The target is a bacterial transcription regulator BetR N-terminal domain-containing protein.

Target sequence (residues cited without a prefix): MNTTLLKSQIILSNKRIPEIANELGISKSAFYRKLRGDSEFTRQEISKIINLLNLSVETAMAIFFNEKVSNKTLN

Starting antibody Fv (heavy chain H:, light chain L:, each numbered sequentially): VH: QVQLVQSGAEVKKPGASVKVSCKAFGYTFTDYLIHWVRQAPGQGLEWVGWILAESGKTNYAQKFQGRVTMTRDTSISTAYMELSRLRSDDTAVYYCARSLVADLRFDIWGQGTMVTVSS VL: DIQMTQSPSSVSASVGDRVTIACRASESLANPVNWYQQRPGKAPQLLIYATSKLASGVPSRFSGSGSGTDFTLTINSLQPEDFATYYCQQDDFAIITFGGGTKLEIK

Backbone model:
């Protein structure tokens, strides 16, 4: 998982961490463990994050599947 | 070389507005957030909000929501903070500072702009 | 919002002393803490980032450590230029919070 890119998308969303965690149906501490990589996001959690942060397919692929995208799509 | 240069001191009456500018030099302005941080005399640092230079997207601290407006002009690499309905407890030095989006460390600060609100 | 409590609010020390400044968050932090130095009449300057990494040009007598809720800034062998106010800073992605500051004064 590209944690730096996920963090940037959270910051740009103006959403608070408790709000995001509540939408995923998990605790704030569980969300932090997943951000640190101590546990993984489920497919359902990833789907909710994509919708909640309004991520493009390319950005979501770059975050959750460590797939490189062209500079034009990441700018 | 890399620097942020702010507009000069302002003296305002209660109820007025103030607009402070912050001009960036020596780096790609659109790659960074510009934060505004204020410091009342003898007090600590208080974060006001940020603007993303690239898009103009903003995020304001709740305390300032409804009174602060942050804008920028990418053609002159300049960010602005406007604070309305001024009151005496808005008297402070207002700093701009930059950060990357995913790394909220303030590595470059402007020199500060003193805003004095007095009747 | 996450509160950052700095202690002490002020400390009086001599050149050559070792000083430790503490910063405590009201809840466990996901992101690292940054530290700033502010000399009288000047803008703050980045001192420590990512909890423990020295900013460019910062002498090795400065160090940072911590995790969770408890963070420290340590200055070994104080120099005359170190007498300033120090601030910790955190973010929770949406809100940025500074500690109340620690004024370091010459004894």

All structures and binding outcomes here come from computational prediction, and none is measured in an experiment.

The first variant, H:V101W in CDR-H3, is predicted to bind worse than the starting design. The valine rests against the target's helical residues S8 and L12, whereas the tryptophan variant cannot be placed reliably on the target. A large indole ring may simply not fit where a compact side chain meets this helix. The starting design remains the current lead.

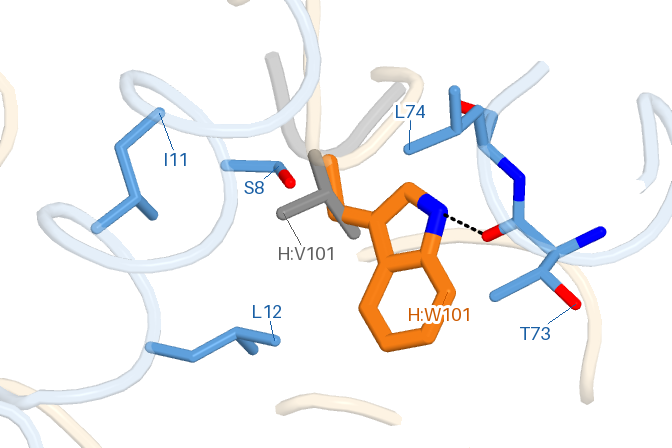
H:V101W near target S8, I11 and L12, with the old side chain in gray, the new one in orange and target residues in blue. In every panel, a dashed line is a polar contact in that particular model; the description keeps to bonds found in a majority of the models.

In CDR-L3, L:F93Y is predicted to strengthen binding. The phenylalanine lies in a largely nonpolar patch formed by K7, I10, I11, I17 and L35, and tyrosine keeps all of these contacts except I11. Nearby, L:D91 gains a salt bridge to K7, while L:D92 gains one to K28 and packs against I17. The added hydroxyl may shift the ring enough to bring the loop's acids toward the target's lysines. This variant becomes the current lead.

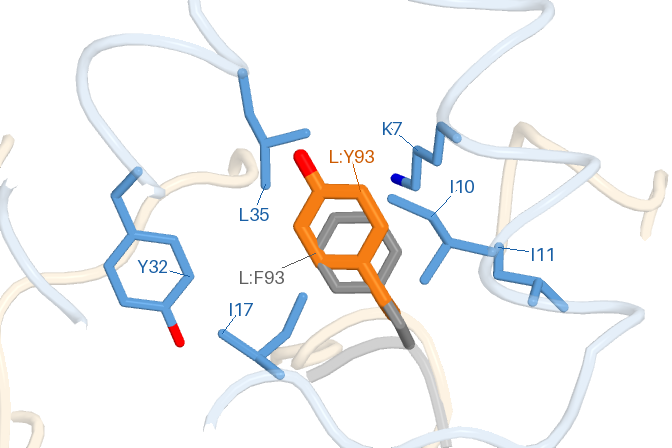
L:F93Y among target K7, I10, I11, I17, Y32 and L35.

With H:L104P in CDR-H3, the design is predicted to bind better. The leucine's packing against I11 disappears, and proline only grazes K7. However, H:A102 now meets K7 and L:A94 meets I11, while L:D92 gives up I17 and its salt bridge to K28. Proline restricts the backbone, so the benefit plausibly comes from the shape of the loop more than from direct contact. The substitution joins L:F93Y in the current lead.

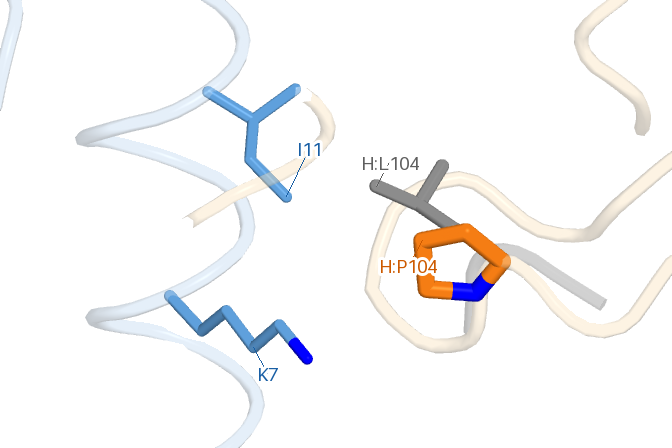
H:L104P beside target K7 and I11.

L:L29H, in CDR-L1, leaves predicted binding about the same. The leucine only brushes R36, while histidine settles against Y32. At the same time, L:A30 and L:Y93 lose the contacts they have with Y32 in the current lead, and L:A94 loses I11. This looks like an exchange of contacts with no net benefit, and the leucine stays.

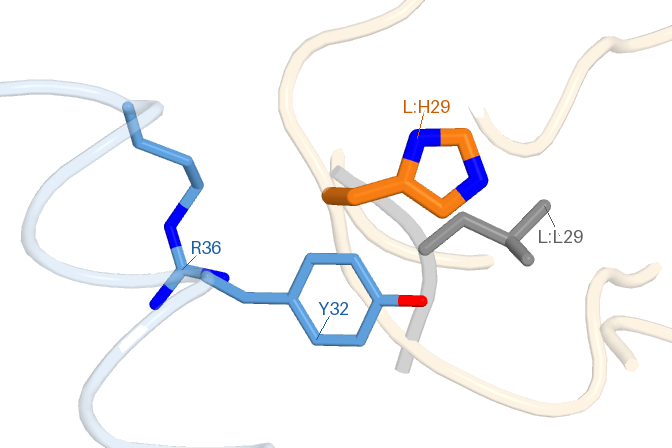
L:L29H with target Y32 and R36.

The variant L:Y93V is predicted to bind worse than the current lead. Tyrosine spans K7, I10, I17, Y32 and L35, but valine reaches only I10, I11 and I17. The hydrogen bonds to K7 from L:N31 and the H:A102 backbone also go, and L:A30 moves from Y32 to R36 as L:L29 takes up Y32. Valine is nonpolar but probably too short to cover the patch, and it is not kept.

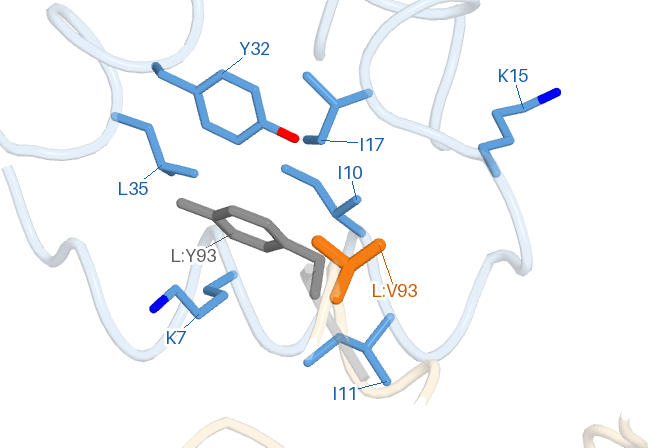
L:Y93V against target K7, I10, I11, I17, Y32 and L35.

Reversing a charge in CDR-L3 with L:D92K is predicted to weaken binding sharply. In the current lead the aspartate forms a hydrogen bond with Y32. With lysine there is no dependable bound structure from which to read new contacts. Repulsion is a reasonable guess, since this loop faces a surface that carries K7 and K28. The aspartate is retained.

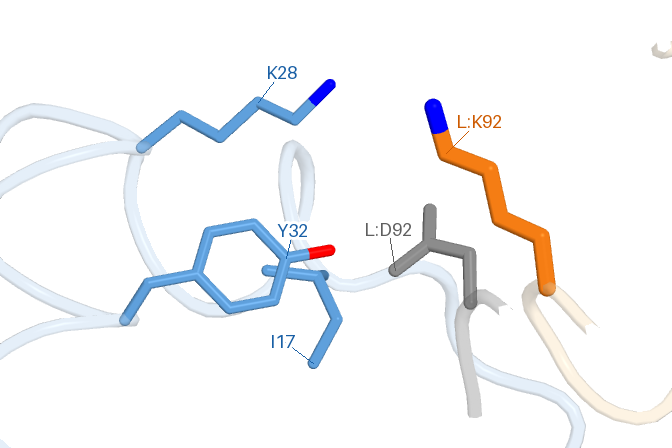
L:D92K near target I17, K28 and Y32.

Predicted binding is essentially unchanged by L:E27F in CDR-L1. The glutamate's salt bridge to K28 gives way to packing of the ring against K28 and Y32. Elsewhere, H:N59 and the H:Y60 backbone gain hydrogen bonds to R16, and L:Y93 loses Y32. The new contacts seem to offset the lost ones, which suggests that this salt bridge is replaceable. The current lead keeps its glutamate.

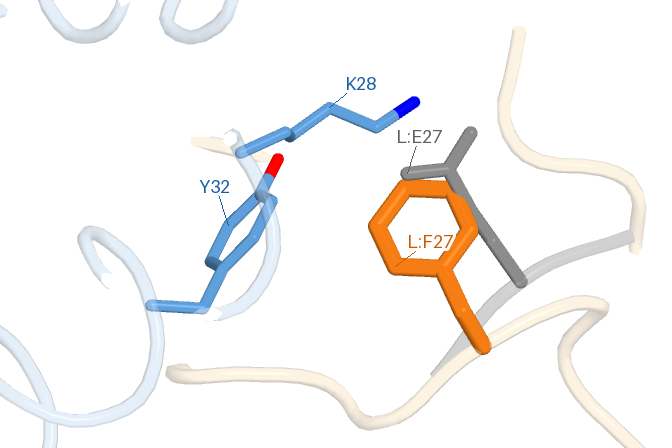
L:E27F alongside target K28 and Y32.

L:A94S, in CDR-L3, is predicted to bind about as well as the current lead. Alanine touches I11, while serine instead forms a hydrogen bond with the K15 backbone and leans on R16. A hydroxyl must shed water to make such a bond, which may be why the new contact brings no clear gain. Serine is not carried forward.

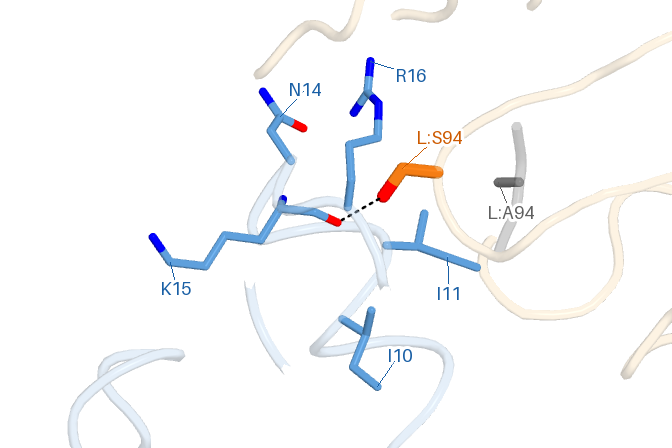
L:A94S with target I11, K15 and R16.

The L:D92F variant is predicted to bind much worse. The aspartate's hydrogen bond to Y32 is lost, and phenylalanine finds no lasting partner on the target. L:A30 and L:Y93 also come away from Y32. Because a neutral ring fares badly here, as lysine does, repulsion alone cannot account for this position. The small acidic side chain probably helps to seat the light chain around Y32, and it stays.

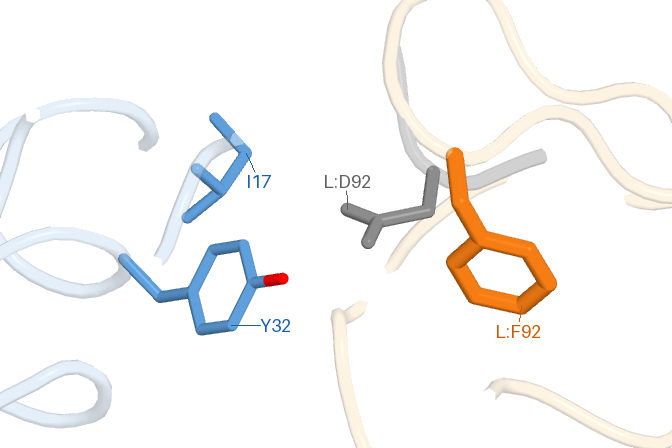
L:D92F beside target I17 and Y32.

Removing a methyl group with L:A94G is predicted to strengthen binding. Alanine packs against I11, glycine hardly reaches it, and the only contact gained is between H:L100 and N75 at the target's C-terminal end. These contacts do not readily explain the result. Glycine may relieve crowding, or allow a backbone conformation less accessible to alanine and serine. The current lead now carries L:F93Y, H:L104P and L:A94G.

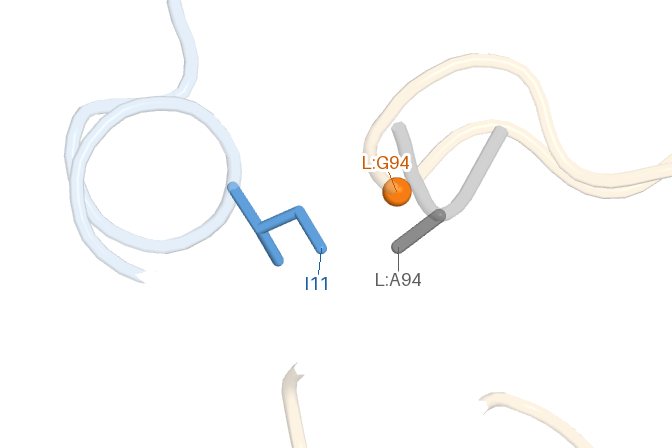
L:A94G next to target I11.

In CDR-H2, H:L52V makes little difference to predicted binding. Both leucine and valine sit at the very edge of contact with the target's L12. H:W50 loses its packing against L12 and H:L100 loses N75, apparently at little cost. Position H:52 seems peripheral enough to accept a shorter nonpolar side chain, and the current lead is unchanged.

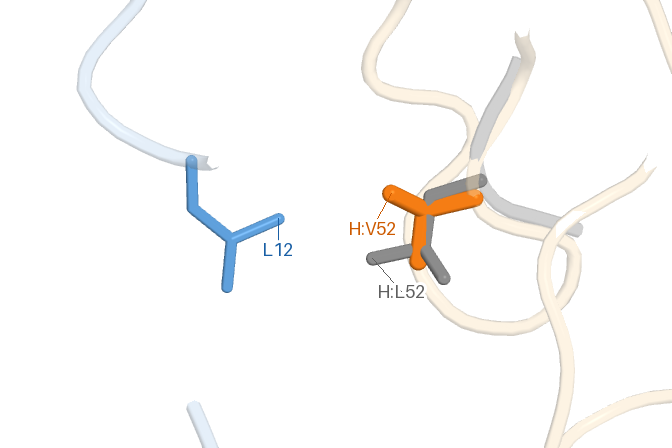
H:L52V next to target L12.

L:G94T is predicted to weaken binding. Where glycine only skims I11, threonine presses against I10, I11 and N14 and forms a hydrogen bond with the K15 backbone. More contact is therefore not necessarily better. A side chain branched at the beta carbon may crowd this spot or strain the loop, in keeping with glycine's advantage over alanine. Glycine stays.

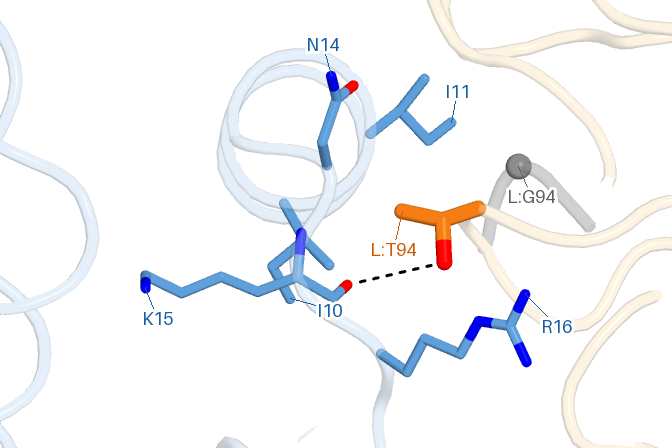
L:G94T among target I10, I11, N14 and K15.

With L:Y93R, the design is predicted to bind far worse. Tyrosine's broad contact with K7, I10, I17, Y32 and L35 gives way to a complex too uncertain to interpret. Arginine would bring a positive charge into a mostly nonpolar patch next to K7, which is a likely source of the penalty. The substitution is dropped.

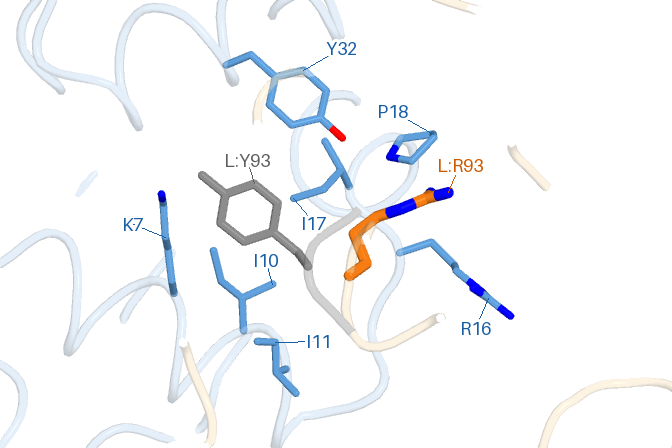
L:Y93R near target K7, I10, I11, I17 and Y32.

At the same position, L:Y93H is predicted to weaken binding greatly. Histidine holds on to I17 and Y32 but loses K7, I10 and L35. The effect extends to the heavy chain, where H:K57 loses both its hydrogen bond and its packing with L12, and H:L100 leaves N75. An aromatic ring alone seems insufficient, as the smaller, more polar imidazole covers less of the patch. The current lead keeps tyrosine.

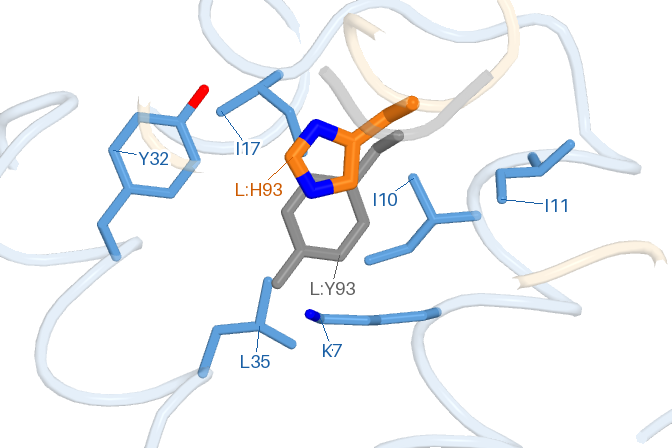
L:Y93H with target K7, I10, I17, Y32 and L35.

L:Y93V, this time in a design that contains L:G94, is predicted to bind much worse. Valine contacts K7, I10, I11 and I17 but again misses Y32 and L35. H:A102 loses its packing and backbone hydrogen bond with K7, and H:W50 loses L12, while the L:L29 backbone gains a hydrogen bond to R36. The loss in both backgrounds supports the idea that this site needs the reach of a large ring, and tyrosine remains.

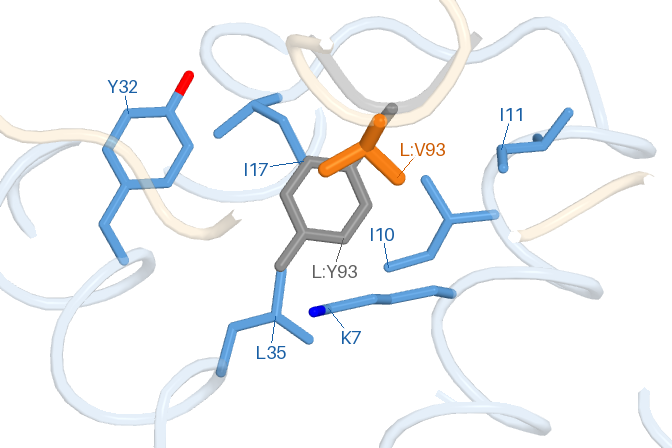
L:Y93V among target K7, I10, I11, I17, Y32 and L35.

The CDR-H2 substitution H:K57L has no clear effect on predicted binding. Lysine packs against L12 and forms a hydrogen bond with its backbone, and leucine keeps only the packing. L:A30 gains R36, while H:W50 loses L12 and H:L100 loses N75. The nonpolar part of the lysine may supply much of what this position contributes. The current lead stays as it is.

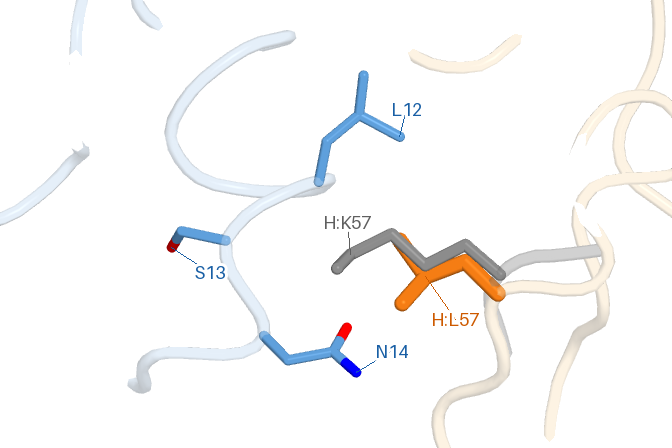
H:K57L beside target L12, S13 and N14.

In CDR-L3, L:D91L is predicted to weaken binding severely. The aspartate forms a salt bridge with K7, whereas leucine makes only glancing contact with I11. Although L:Y93 picks up I11, the H:A102 backbone loses its hydrogen bond to K7 and H:K57 separates from L12. The charge pair probably anchors K7 between the two chains, which a nonpolar side chain cannot do. The aspartate is kept.

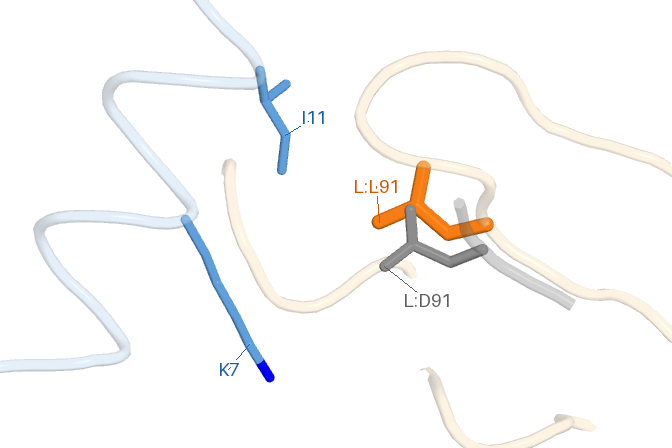
L:D91L with target K7 and I11.

The L:G94E variant is predicted to bind far worse than the current lead. Glycine sits just within reach of I11, and with glutamate no trustworthy bound arrangement emerges. Although K15 and R16 offer positive charge nearby, the spot seems too confined for a long charged side chain, consistent with the other substitutions here. Glutamate is not adopted.

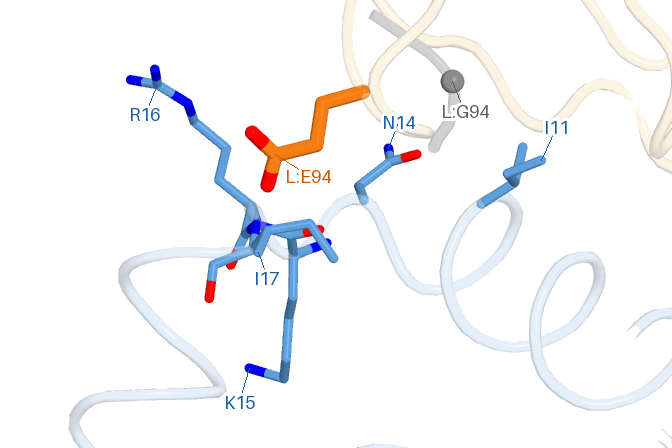
L:G94E, laid onto the earlier design's pose, with target I11, N14, K15, R16 and I17.

The best design overall combines L:F93Y, H:L104P and L:A94G. It is predicted to bind far better than the starting design, and its interface is modelled with confidence.

Final sequence: VH: QVQLVQSGAEVKKPGASVKVSCKAFGYTFTDYLIHWVRQAPGQGLEWVGWILAESGKTNYAQKFQGRVTMTRDTSISTAYMELSRLRSDDTAVYYCARSLVADPRFDIWGQGTMVTVSS VL: DIQMTQSPSSVSASVGDRVTIACRASESLANPVNWYQQRPGKAPQLLIYATSKLASGVPSRFSGSGSGTDFTLTINSLQPEDFATYYCQQDDYGIITFGGGTKLEIK

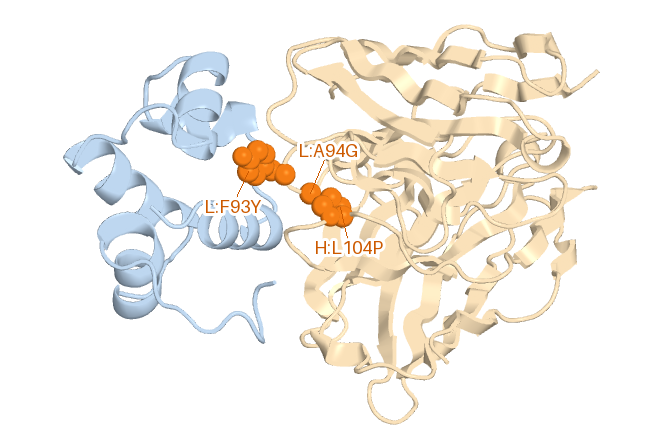
The whole final complex, with the target in pale blue, the binder in pale orange and the side chains that differ from the start as orange spheres.

Against this target, the predictions favor an interface centered on CDR-L3. Position L:93 needs a large aromatic ring across K7, I10, I17, Y32 and L35, with tyrosine ahead of phenylalanine. Aspartate is favored at L:91, where it pairs with K7, and at L:92, where it forms a hydrogen bond with Y32. L:N31 and the H:A102 backbone also bond to K7. Glycine at L:94 and proline at H:104 are preferred despite scarcely touching the target, probably for the loop shapes they allow. On the heavy chain, a compact valine at H:101 joins H:W50 in covering I11 and L12, while H:T58 and H:N59 meet N14.

The predictions argue against valine, histidine or arginine at L:93, against nonpolar replacements for either aspartate or a positive charge at L:92, against branched or long side chains at L:94, and against tryptophan at H:101. Positions L:27, L:29, H:52 and H:57 each tolerate the substitution tried, so they appear to offer the most freedom, provided the contacts around K7 and the nonpolar patch are preserved.